A nanobody against a BTB domain-containing protein from Cellia

A phenylalanine sits on a strand of the target, a BTB domain-containing protein from Cellia, beside a hydrophobic patch formed partly by helices. A nanobody is modelled against this site. All structures and outcomes here are computed predictions, and none is a measurement of binding.

Target: MCKGFHSLQRDGQMVDVTIAAGGKIFKAHKLVLSVCSPYFQKIFLEHPSQHPILFMTDVNSHHMAGLLDFMYSGQVNVKYEDLPNFLKVAEALQVKGLHGEVGSLPVRTRRR

Starting nanobody: EVQLVESGGGLVQPGGSLRLSCAASGRTSKIKLMAWFRQAPGQEREFVAGIGSSGDHTLYADSVRGRFTNSRDNSKNTLYLQMNSLRAEDTAVYYCAAHTKKLFVVLFEAENFQYWGQGTLVTVSS

Numbering is sequential along each chain, with no antibody scheme. The nanobody's CDR3 runs along the strand carrying target F55, making backbone hydrogen bonds to target I53, F55 and T57, while CDR1 and CDR2 also reach F55. Mutations are always in the nanobody. Each trial is compared with the reference, the best design so far.

Trial 1, G52Q+L59F in CDR2, leaves predicted affinity about level. Q52 reaches target F55, where glycine had no steady contact. F59 keeps target A20 and I25 but trades I53 for F55, and nanobody D62 gains a salt bridge to target K27. The added contacts bring no net benefit, and the reference stays.

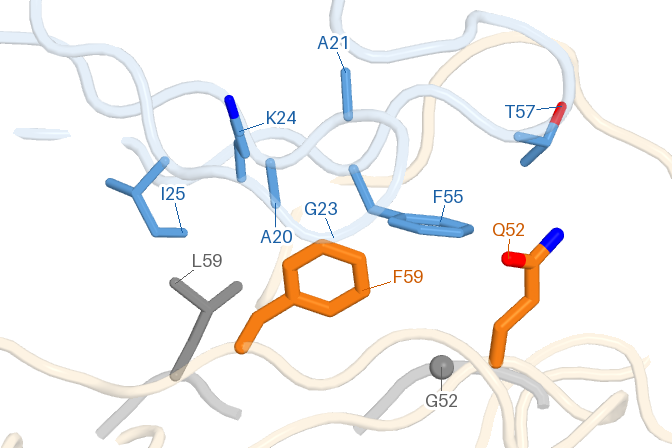
G52Q+L59F near target A20, I25 and F55, with old side chains gray, new ones orange and target residues blue. Here and below, any dashes link polar atoms that lie close in one sampled model; the text goes by what most predictions agree on, which may be fewer bonds.

Trial 2, V105L+L107K in CDR3, comes out far behind in the prediction. In the reference, V105 nestles against target Y39, I43, L54 and M56, and L107 against I43, H47 and L54. The variant has no reliable placement. Extra bulk at 105 or a charge on this largely nonpolar surface could be responsible.

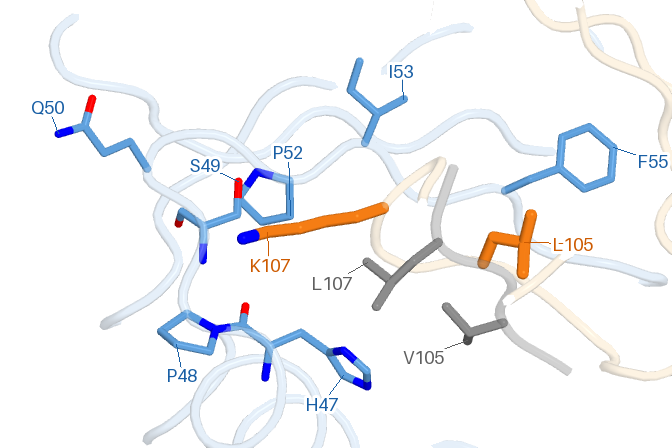
V105L+L107K laid onto the earlier design's pose, near target H47, I53 and F55.

With L33F+G52L+H57W in trial 3, computed binding goes down sharply. L33 in CDR1 and H57 in CDR2 both touched target F55, and H57 also met A20 and hydrogen-bonded to the G23 backbone. No pose can now be trusted. Enlarging three side chains around one target ring may overcrowd it.

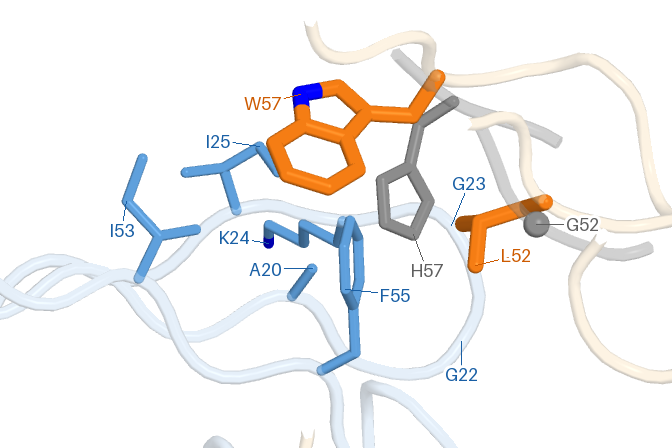
H57W and G52L near target A20, G23 and F55.

Trial 4, G52L+L59N+V105A, gives a much poorer predicted binder, with no dependable pose. Asparagine puts a polar group where L59 covered target A20, I25 and I53, and alanine offers less to the hydrophobic patch that V105 occupied. Either could hurt, as could G52L, which this variant shares with trial 3.

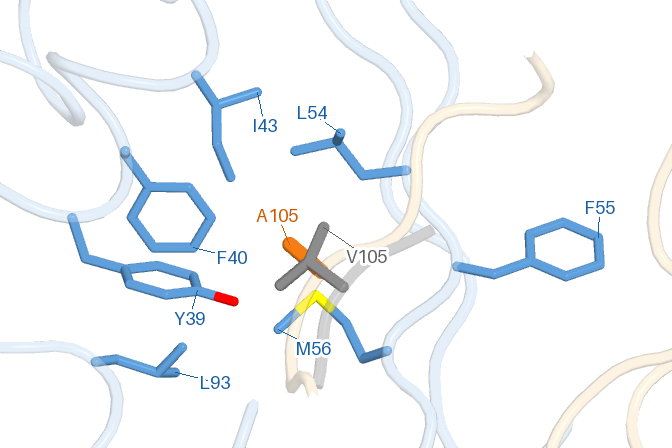
V105A among target Y39, I43, L54 and M56.

In trial 5, G52S+V106I, predicted affinity rises. I106 retains the valine's backbone bond to target F55 and adds side-chain packing against F55 and T57. S52 also touches F55, and nanobody F104 picks up target M56. Modest growth around the ring seems to improve the fit, though the two mutations cannot be credited separately. Both enter the reference.

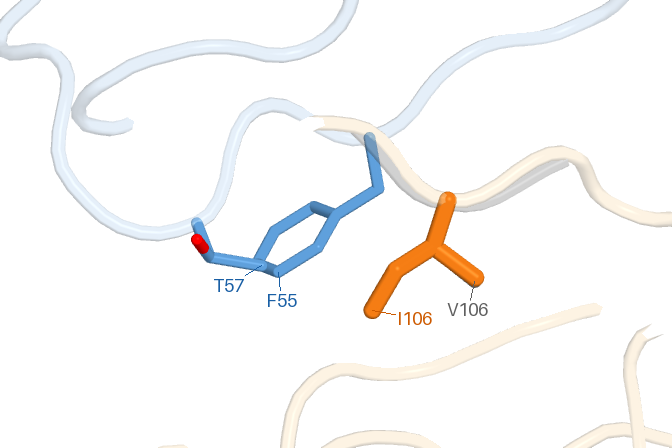
V106I beside target F55 and T57.

Trial 6, L103A+F104I in CDR3, makes little difference to the prediction, so the reference stands. Both positions keep their backbone bonds to target T57, which need no particular side chain. I104 still meets target Y39, V59 and L93, while giving up M56 and A92. An aromatic ring appears unnecessary here.

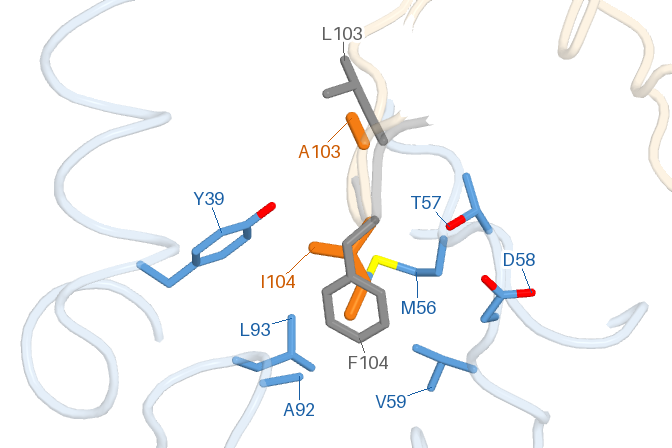
L103A+F104I near target Y39, T57, V59 and L93.

Trial 7, L107M+E109Y+E111S in CDR3, is expected to reduce affinity greatly. Previously, L107 lay against target I43, H47 and L54, E109 grazed S49, and E111 hydrogen-bonded to H47. The variant finds no convincing pose. A longer chain at 107 or a bulky ring at 109 may fit poorly by this target loop, but neither is tested alone.

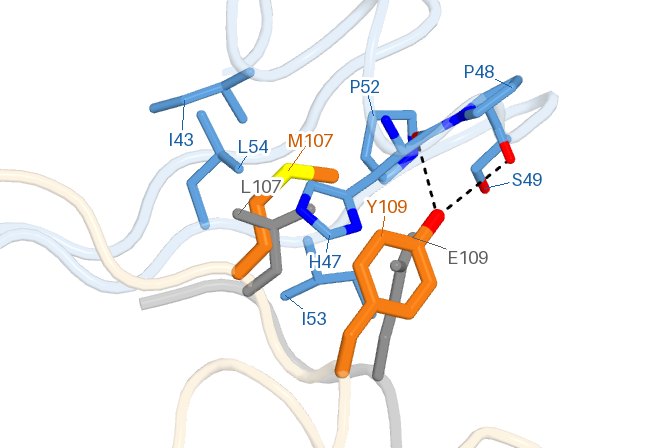
L107M and E109Y near target I43, H47, S49 and L54.

For L107I+E109R in trial 8, predicted affinity falls steeply. I107 keeps the leucine's partners, target I43, H47 and L54, and R109 only brushes P48 and S49. Nanobody F104 loses target M56. Such small shifts do not explain the drop, although the charge reversal or isoleucine's different shape may contribute.

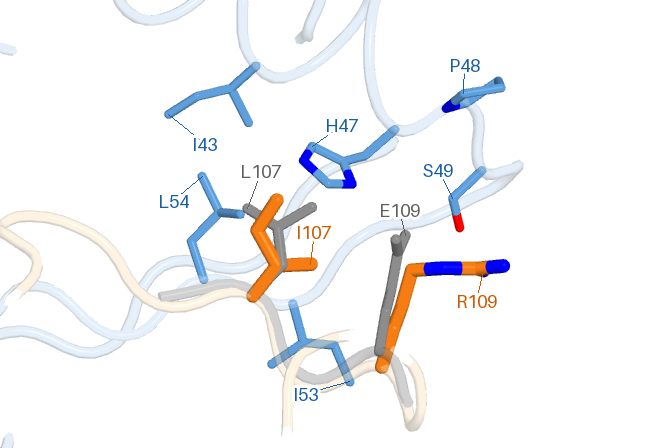
L107I+E109R near target H47, P48, S49 and L54.

Trial 9, L33I+L59W+E111Q, comes out behind in the prediction. I33 still touches target F55. W59 keeps A20 but exchanges I25 and I53 for F55, and Q111 loses the hydrogen bond to target H47. Nanobody S52 and H57 lose contact with F55, and F104 with M56. The large indole may be displacing its CDR2 neighbors.

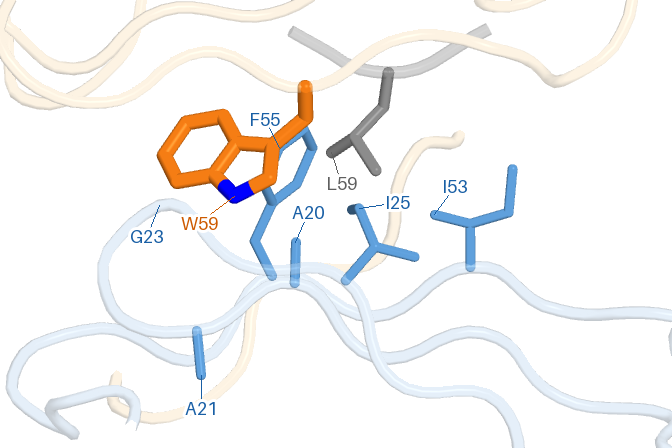
L59W near target A20, I25, I53 and F55.

Computed binding goes far down with trial 10, L103F+V105N+E111K, and the pose becomes uncertain. L103 had made a backbone bond to target T57, and E111 a hydrogen bond to H47. Asparagine at 105 is a plausible cause, since its amide would face the hydrophobic side chains that surrounded valine, but the other mutations may share the blame.

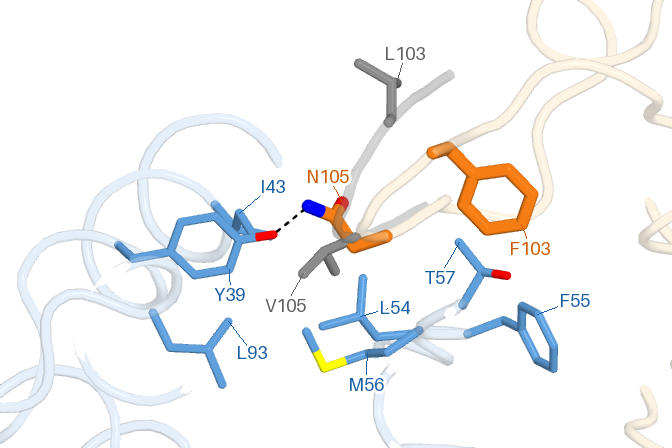
V105N and L103F near target Y39, L54, M56 and T57.

Trial 11, L33I+V105I+L107G, is a far poorer predicted binder and cannot be placed with confidence. L33I preserved its target F55 contact in trial 9, which points toward the CDR3 mutations. Glycine removes the side chain covering target I43, H47 and L54 and loosens the backbone, while isoleucine may overfill the space at 105.

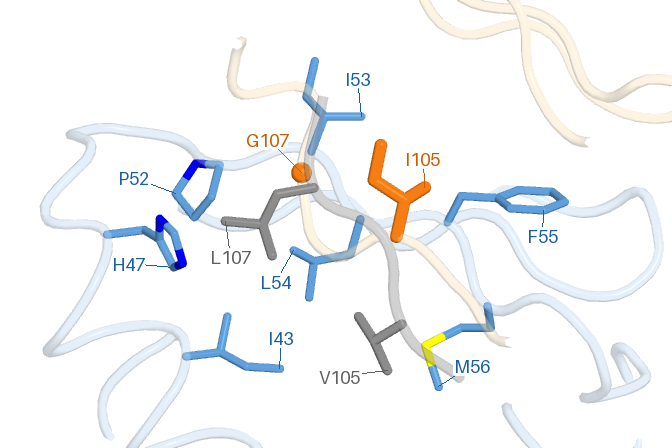
V105I and L107G laid onto the earlier design's pose, near target I43, H47, L54 and M56.

In trial 12, F104G+I106E+L107I, predicted affinity falls a long way, and no credible pose emerges. Glycine strips away the ring that met target Y39, V59 and L93, and glutamate brings charge where I106 rested on target F55. Both plausibly undermine the strand pairing, and I107 may add to the cost.

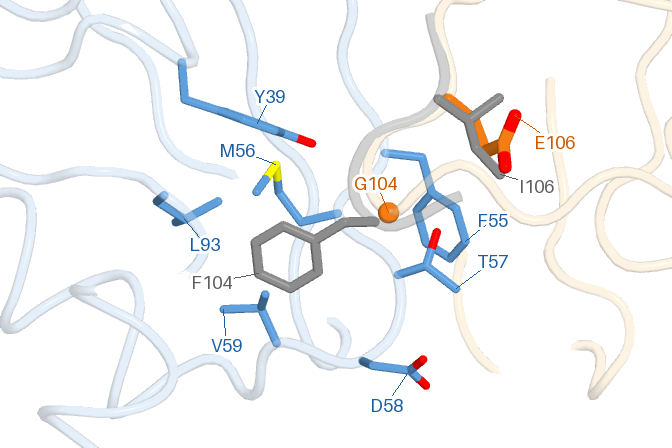
F104G and I106E near target Y39, F55, T57 and L93.

Trial 13, L107V+F108M+E111S in CDR3, comes out far ahead in the prediction. V107 keeps target H47 and L54 but releases I43. M108 keeps its backbone bond and packing with target I53 but leaves F55, and S111 gives up the bond to H47. Nanobody S52 also loses target F55, and L59 loses I25 and I53. These losses do not explain the gain; perhaps slimmer side chains let the paired strands settle more comfortably. All three mutations pass into the reference.

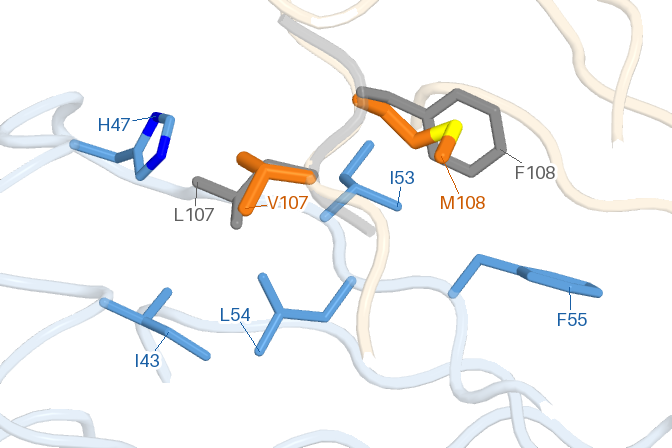
L107V and F108M near target H47, I53, L54 and F55.

Trial 14, L33F+S54K+H57Y, leaves computed binding essentially unchanged. F33 touches target F55 as leucine did, and CDR2 position 54 stays clear of the target. Y57 keeps target G22 and G23 and reaches F55, but lacks the histidine's bond to the G23 backbone. Nanobody L59 regains target I53. Gains and losses may cancel, and the reference is kept.

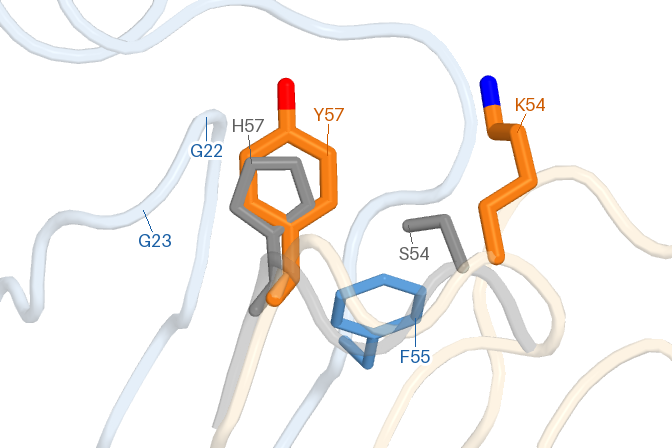
H57Y and S54K near target G22, G23 and F55.

Trial 15, L33F+F104I+N112A, is expected to enhance affinity. F33 stays on target F55, while I104 keeps Y39, V59, L93 and the T57 backbone bonds, shedding A92. In CDR3, A112 drops the asparagine's faint touch on target H47, and nanobody L59 recovers target I53. L33F and F104I each appeared in a neutral trial, so N112A or the combination may matter, but the contacts give no clear reason. This variant becomes the reference.

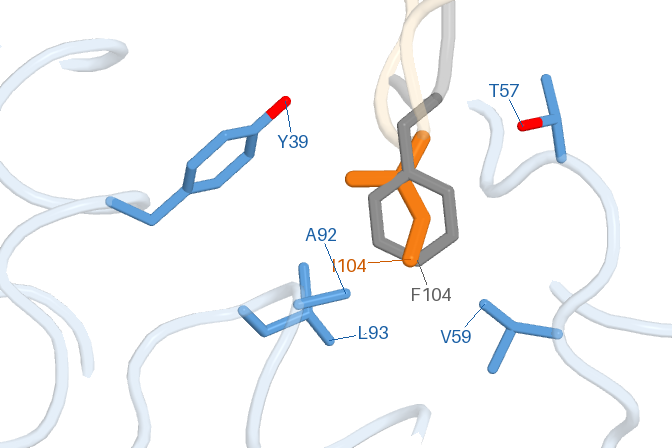
F104I near target Y39, T57, V59, A92 and L93.

With H57R+I104P+E109D in trial 16, predicted affinity holds about steady. R57 keeps target F55, leaves G22 and moves its backbone-directed hydrogen bond from G23 to M56. P104 retains target Y39 and the T57 bonds but loses V59 and L93. E109 in the reference hydrogen-bonds to target H47 and S49, and the shorter D109 reaches only H47. The reference is unchanged.

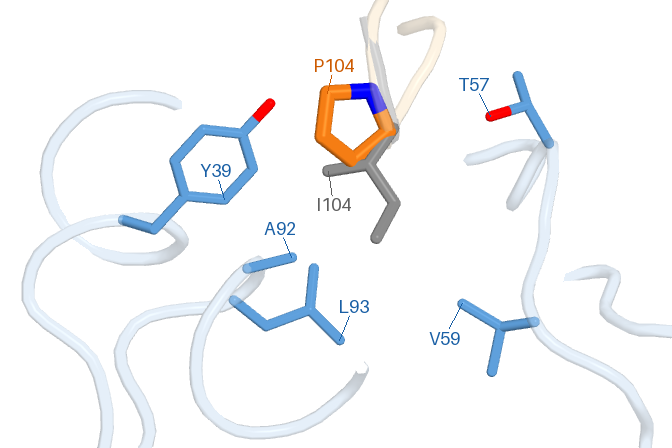
I104P near target Y39, T57, V59 and L93.

The best design overall is that of trial 15, carrying L33F+G52S+F104I+V106I+L107V+F108M+E111S+N112A. It is a far better predicted binder than the start, with a confidently modelled interface.

Final nanobody: EVQLVESGGGLVQPGGSLRLSCAASGRTSKIKFMAWFRQAPGQEREFVAGISSSGDHTLYADSVRGRFTNSRDNSKNTLYLQMNSLRAEDTAVYYCAAHTKKLIVIVMEASAFQYWGQGTLVTVSS

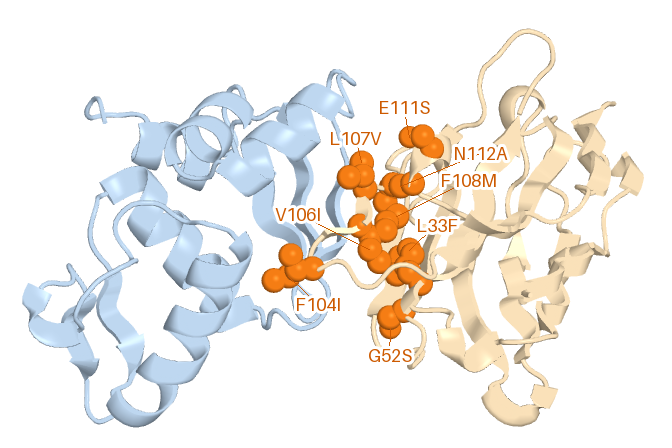
The whole final complex, with the target pale blue, the nanobody pale orange and side chains that differ from the start as orange spheres.

Against this target, the predictions favor a CDR3 whose positions 103, 104, 106 and 108 hydrogen-bond through their backbone to target T57, F55 and I53, with moderately sized nonpolar side chains along the pairing. Valine at 105 faces target Y39, I43, L54 and M56; every variant replacing it loses a reliable pose, though always alongside other mutations. Isoleucine at 106, valine at 107 and methionine at 108 complete the favored stretch. Position 104 accepts phenylalanine, isoleucine or proline against target Y39, and an acidic residue at 109 suits target H47, while 111 and 112 can be small.

Around target F55, the predictions accept leucine or phenylalanine at 33, a small residue such as serine at 52, and histidine, tyrosine or arginine at 57, with leucine at 59 covering target A20 and I53. They disfavor combinations that crowd this region with leucine at 52 or tryptophan in CDR2, and those that put charge, polar amides or glycine into positions 104 to 107.